# A nanobody against a bacterial YheU family protein

The target is a bacterial protein of the YheU family, and the sequence used here may be only one domain of it.

Target sequence: MADSRPQGVELDPSDLSPTALRGLVEEFVSREGTDYGPGEWSLEEKVEQVLDQIGRGEARIVFDLELETVGIVPTSG

The binder is a nanobody (VHH), with this starting sequence: QVQLVETGGGSVQAGDSLTLSCAASERTSDILVLGWYRQVPGKEREPVAALADKGTATNYADSVEGRFTISRDNAKNTMYLRMSSLKPEDTAVYYCAALKLGDDALFTFYWGQGTQVTVSS

The two are predicted to dock like this:
Amino acid sequence: MADSRPQGVELDPSDLSPTALRGLVEEFVSREGTDYGPGEWSLEEKVEQVLDQIGRGEARIVFDLELETVGIVPTSG
Amino acid sequence: QVQLVETGGGSVQAGDSLTLSCAASERTSDILVLGWYRQVPGKEREPVAALADKGTATNYADSVEGRFTISRDNAKNTMYLRMSSLKPEDTAVYYCAALKLGDDALFTFYWGQGTQVTVSS
């Protein structure tokens, strides 16, 4: 895909219900598995971390038309 | 379950315009994305266009950018694909689709039955 074009449909977190946003993040965290540093993080702790990143604008939510799935990607890489 | 029904397909000449409609049986807060895909026999289904269920974000396949427009009418629970400057290469079965997030945090894609678009040169 070209670098200058959107890679999919970006979902604005402010347009999602709190339930939809959390469910989307839960699905993403569960699908990506676990990669721990020195401590263990629960599923809920990882979900809260991703929600915080989204809320700070450090991650964005994109639906990939080709893969037919939702990804959460860094705003800058 | 979300039920989707496409209408508006048909046979047209190259250069013509055609608008497809997709009526949804209901609209729920857990639908995230609405879209159009197409399939030529013997090939894999490919994306055409999609929009976020809420807000204004859209995305189009490169092959249709500038020619096709996805939109919707929330009052009628209906999504549209306006196709202009049609080419024989646009001949396909067009499917509307909805991505729903289930209660178990799993995504489910719902598909319509498809509508044929045939573009003659």

The site spans target helices (D15, A20, G23, L24, E27, R31), strands (F63, E68, V70) and loops (G8 to L11, L16, S17, L65, E66). Numbering runs sequentially along each chain and follows no antibody scheme. All structures and binding effects here are computed predictions, not measurements. Each candidate is made from, and compared with, the working design, meaning the best one so far.

## CDR3 and CDR1 at the helix and strands

Would F107L, in CDR3, be likely to weaken the binder's hold on the target? No, the hold is predicted to tighten. Phenylalanine lies against target L24, E27 and V70, and leucine keeps these partners, while binder L32 gains a contact with target L24. A smaller, still hydrophobic side chain may fit this spot more comfortably. F107L enters the working design.

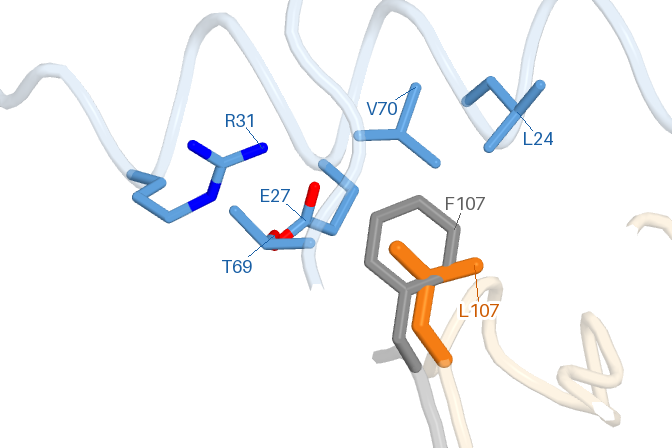
F107L near target L24, E27 and V70, with the old side chain gray, the new one orange and target residues blue. In every panel, a dashed line is a polar contact in that particular model; the description keeps to bonds found in a majority of the models.

Does V33R, in CDR1, help, hurt or make no difference? It hurts predicted binding badly. Valine sits against target L11 and F63, whereas the arginine candidate cannot be placed on the target reliably, so its contacts are unknown. A long, charged side chain probably has no room between these hydrophobic residues. V33 stays.

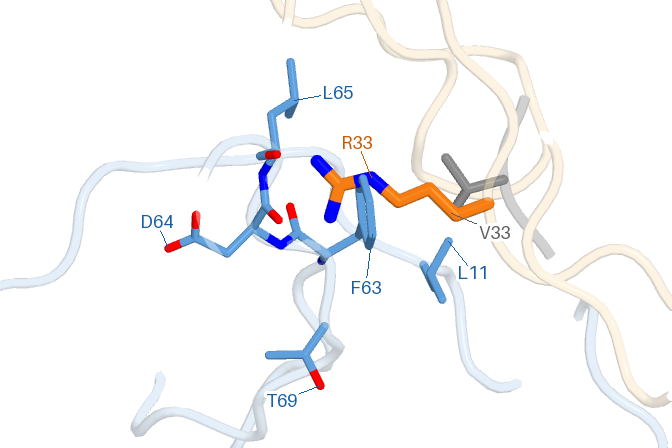
V33R, laid onto the earlier design's pose, near target L11, F63 and L65.

After the A105I mutation in CDR3, does predicted binding go down? No, it stays about level. Alanine touches target G23, and isoleucine also reaches E26. Extra hydrocarbon beside a charged helix residue seems to earn little, and the mutation is not kept.

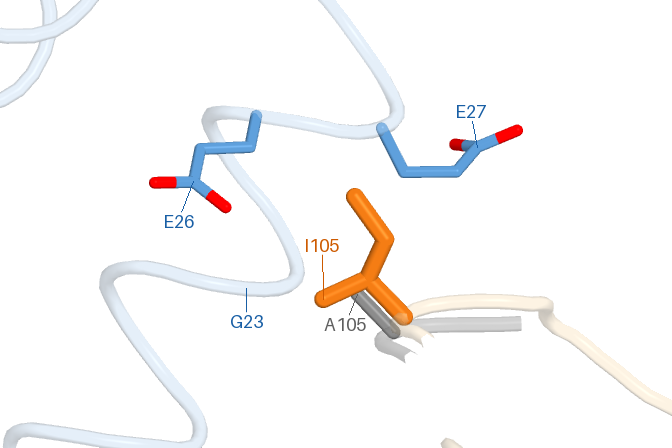
A105I near target G23, E26 and E27.

Does F109H, in CDR3, push predicted affinity up or down? Neither, it seems. Phenylalanine contacts target F63 and E68. Histidine gives up F63 but stays against E68 and hydrogen-bonds to its backbone, and binder W111 also meets E68. The polar gain may offset the hydrophobic loss. The working design is unchanged.

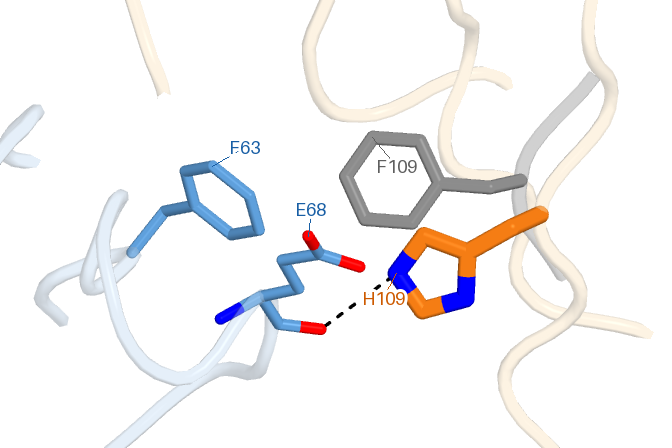
F109H beside target F63 and E68.

## CDR2 and CDR1 along the target's loops

Is N59L, in CDR2, likely to loosen the binder's grip? Yes, the modelled grip is weaker. Both side chains rest on target G8 and L65, so the contacts alone do not explain it. In the starting design, however, N59 hydrogen-bonds to the backbone of target G8, an option that a leucine side chain lacks. N59 is retained.

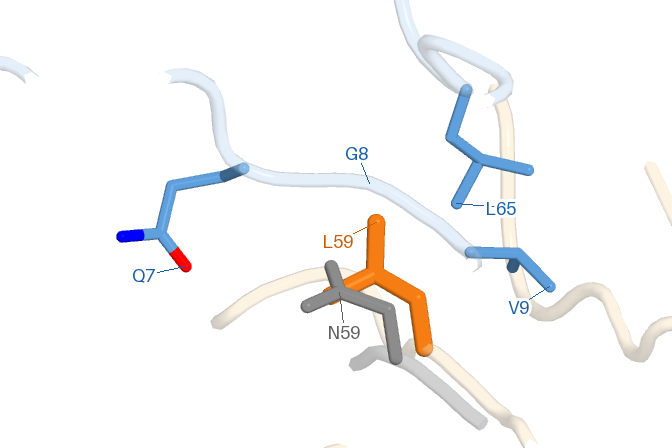
N59L near target G8, V9 and L65.

How does T58A, in CDR2, rate: helpful, harmful or neutral? It is predicted to be neutral. Threonine only grazes target G8 and V9, and alanine grazes V9. Nearby, binder A50 picks up target F63 while binder N59 loses target L65. Position 58 appears to contribute little, and the mutation is set aside.

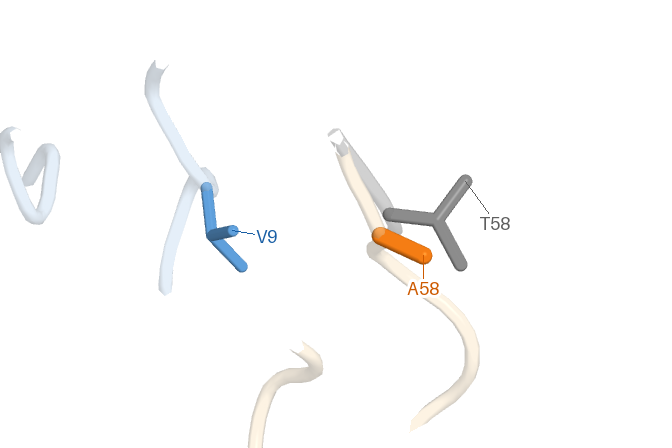
T58A beside target V9.

With L32F in CDR1, does computed binding fall? No, it rises. Leucine reaches only target L24, while phenylalanine spans L11, L16, A20 and L24. Binder A50 also gains target F63. The broad ring probably covers a hydrophobic patch between loop and helix that leucine leaves partly open. L32F joins F107L in the working design.

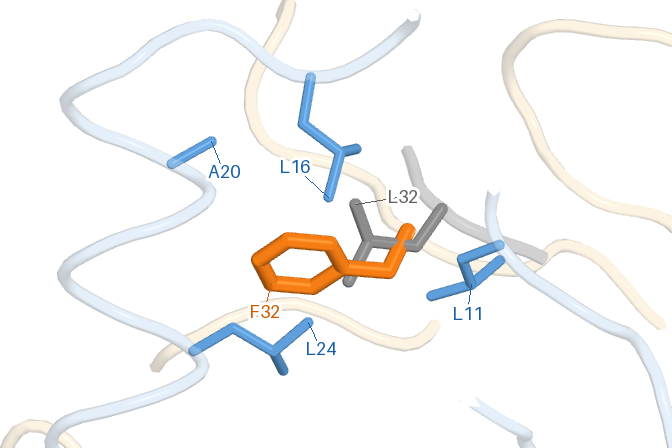
L32F among target L11, L16, A20 and L24.

Which way does D30N, in CDR1, move predicted affinity? It hardly moves it. Neither aspartate nor asparagine has a lasting contact with the target, so removing the charge here seems to matter little. D30 stays.

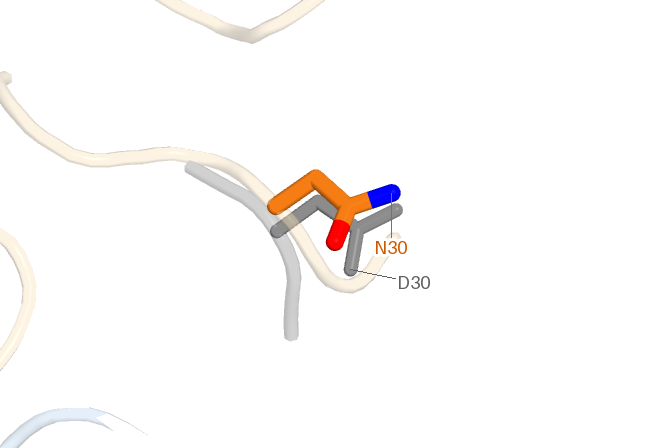
D30N, with no target residue close enough to be drawn.

## Across the CDRs, from loops to strands

Would A57E in CDR2, together with L107P in CDR3, compromise the hold? Probably not, as the predicted hold is about the same. Alanine 57 just brushes target V9 and E10, and glutamate settles against E10. Proline 107 keeps target L24 and E27 but trades V70 for G23. Hydrogen bonds appear from binder D30 to target S17 and from binder N59 to the target G8 backbone, amid other small shifts. Gains and losses may cancel, but the two mutations cannot be judged separately, and neither is kept.

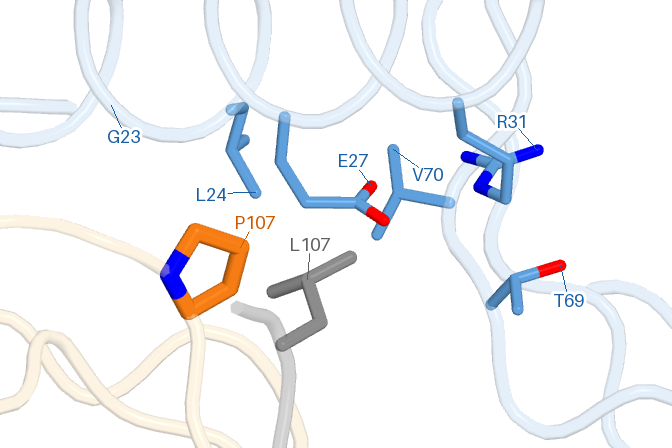
L107P near target G23, L24, E27 and V70.

Do S29D in CDR1 and F109L in CDR3 together help, hurt or leave things as they are? They help, by prediction. Serine 29 has no stable partner, whereas aspartate lies against target S17 and hydrogen-bonds to it. Leucine 109 keeps phenylalanine's contacts with target F63 and E68, and binder A50 loses F63. A carboxylate is a good partner for a serine, and leucine may fit the strands well, but either mutation or both could account for the gain. Both enter the working design.

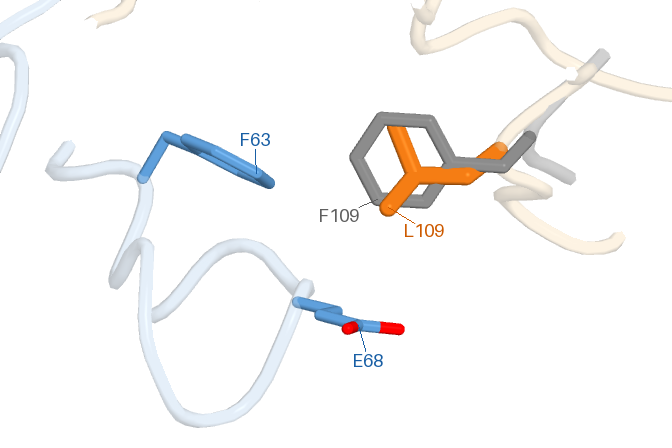
F109L beside target F63 and E68.

After V33L in CDR1, does predicted binding drop? Yes, sharply. Leucine keeps valine's contact with target F63 and adds V9, but binder D29 loses target S17, and binder L101 exchanges target E27 for A20. Even one more carbon may be enough to nudge CDR1 out of place. Taken with V33R, this suggests that size is limiting here even without a charge. V33 stays.

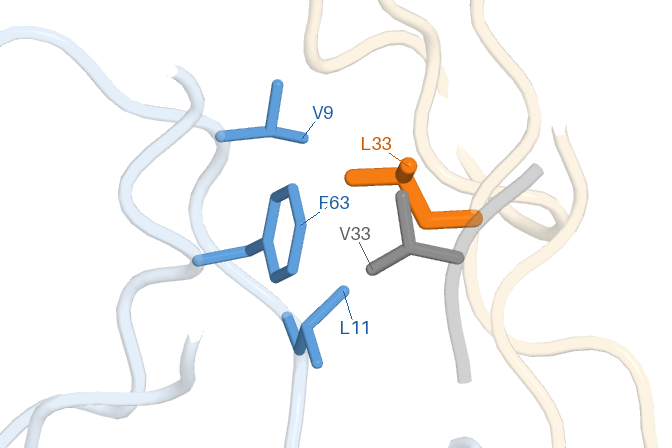
V33L near target V9, L11 and F63.

Does L106I, in CDR3, raise or lower computed affinity? Neither, apparently. Both isomers only skim target E27, so moving the side chain's branch changes little at the interface. The mutation is not carried forward.

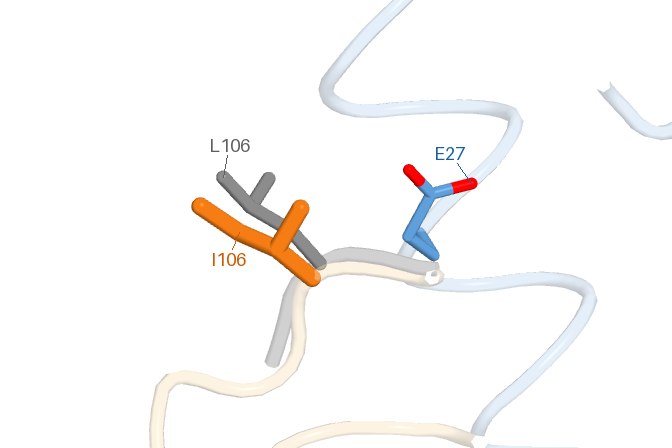
L106I beside target E27.

Would L107T, in CDR3, be likely to undermine the hold? Yes, the predicted hold is far weaker. Leucine contacts target L24, E27 and V70. Threonine loses V70 and hydrogen-bonds to E27, while binder D29 parts from target S17. The proline candidate also lacked V70 and held level, albeit with a second mutation, so that contact may not be the whole story. A plausible reading is that a polar group suits the surface around target L24 poorly, even with its hydrogen bonds satisfied. L107 remains.

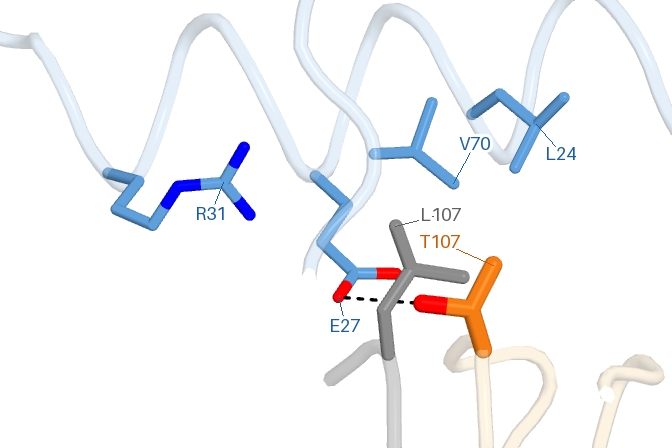
L107T near target L24, E27 and V70.

Is F32V, in CDR1, a help, a harm or neutral? It is a large predicted harm. Valine still touches target L11 and L16 but falls short of A20 and L24, and the bond from binder D29 to target S17 disappears. New contacts by binder V33, L101 and W111 do not appear to compensate. Together with L32F, this suggests that the position needs enough bulk to bridge loop and helix. F32 is retained.

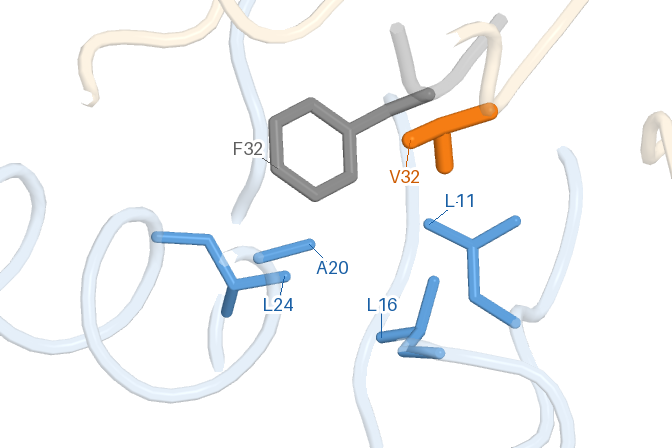
F32V among target L11, L16, A20 and L24.

## The CDR2 face and the CDR3 helix contacts

With A52N in CDR2 and T108R in CDR3, does modelled binding go down? Yes, by a wide margin. Alanine 52 lightly touches target V9, E10 and L11, and asparagine only V9 and E10. Neither residue at 108 holds a target contact. The binder shifts position: its K54 gains a salt bridge to target D15, but its F32 loses target A20 and its D29 loses target S17. Crowding at 52 or an altered CDR3 shape could be responsible, and the pair does not reveal which. Neither is kept.

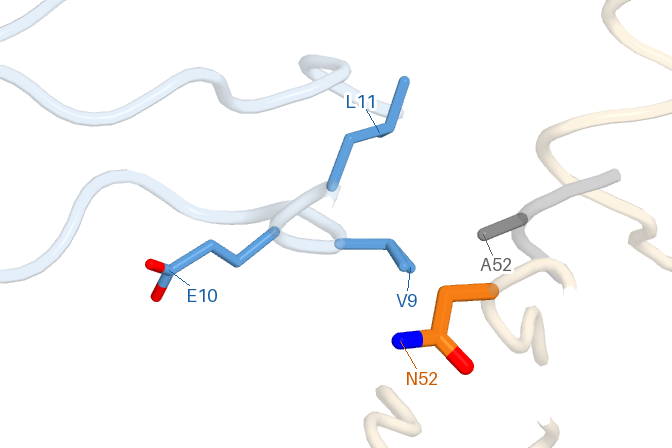
A52N near target V9, E10 and L11.

Do L51I and N59W, both in CDR2, send predicted affinity up or down? Far down. Position 51 only brushes target V9 with either residue. Tryptophan 59 still lies on target G8 and L65 but lacks asparagine's hydrogen bond to the G8 backbone, and binder D29 loses target S17. The result fits N59L in suggesting that 59 prefers a small polar side chain, though L51I may share the blame. The working design is unchanged.

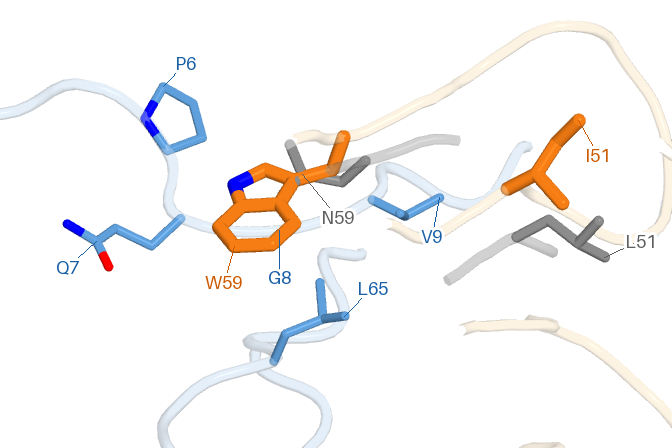
N59W and L51I near target G8, V9 and L65.

Are A50Y and A52Y, both in CDR2, likely to compromise the hold? Yes, severely, according to the prediction. Tyrosine 50 keeps alanine's contact with target L65. Where alanine 52 makes only glancing contact, tyrosine presses on target V9, L11 and D12, and hydrogen-bonds to D15 and the D12 backbone. Yet the binder moves, separating its F32 from target A20 and its D29 from target S17. The two rings may wedge it out of a better position, so that added contacts bring no net benefit. Both alanines stay.

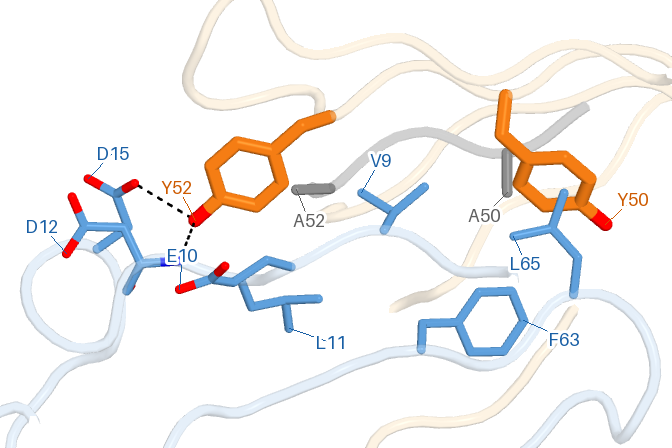
A52Y and A50Y near target V9, L11, D12, D15 and L65.

How do L101Y and L107R, both in CDR3, rate together: helpful, harmful or neutral? They are predicted to be very harmful. Leucine 101 lies on target G23 and E27, while tyrosine moves onto L24 and hydrogen-bonds to E27. Arginine 107 replaces leucine's packing against target L24, E27 and V70 with a salt bridge to E27 and a hydrogen bond to the E68 backbone. Binder F32 loses target L24, and binder D29 loses target S17. As with L107T, polar bonds seem a poor substitute for hydrophobic fit, although neither mutation is isolated here. Both are dropped.

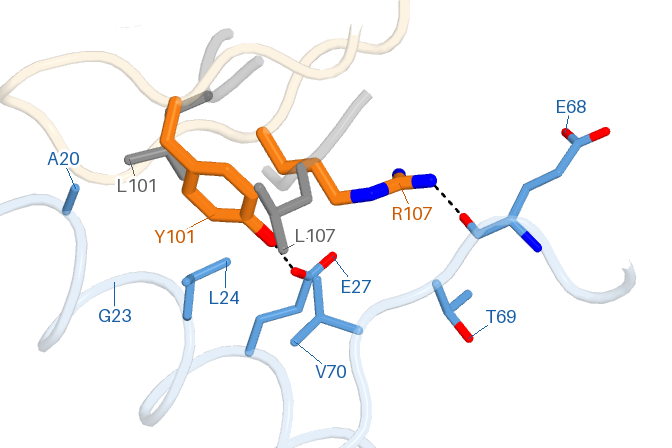
L101Y and L107R, with the old binder laid onto the new pose, near target G23, L24, E27, E68 and V70.

## The whole interface

The best design carries S29D, L32F, F107L and F109L. It is predicted to bind far better than the starting design, and its interface is modelled with confidence.

Final sequence: QVQLVETGGGSVQAGDSLTLSCAASERTDDIFVLGWYRQVPGKEREPVAALADKGTATNYADSVEGRFTISRDNAKNTMYLRMSSLKPEDTAVYYCAALKLGDDALLTLYWGQGTQVTVSS

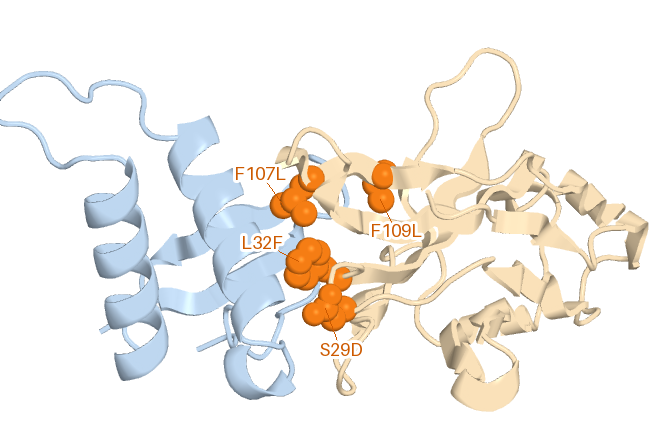
The whole final complex, with the target pale blue, the binder pale orange and the side chains that differ from the start shown as orange spheres.

The predictions favor hydrophobic side chains of well-matched size. The clearest are a phenylalanine at binder position 32, spanning target L11, L16, A20 and L24, a compact valine at 33 against target F63, and a leucine at 107 against target L24, E27 and V70. Binder L99 and L109 also cover target F63, and binder L101 lies along the helix, though these leucines are not individually shown to be the best choices.

Around this core, the favored design has polar links from binder N59 to the target G8 backbone, binder Y37 to the target L65 backbone, and binder D29 to target S17. The last is missing from many of the poorest candidates, though its loss may be a symptom of disturbed fit. The single mutations tried at binder positions 30, 58, 105 and 106 make little predicted difference.

The predictions argue against enlarging binder position 33, shrinking 32, putting a polar residue at 107 or a hydrophobic one at 59, and, on the evidence of paired mutations only, adding bulk at 50 and 52. They favor keeping the hydrophobic fit intact over adding hydrogen bonds or salt bridges at its expense.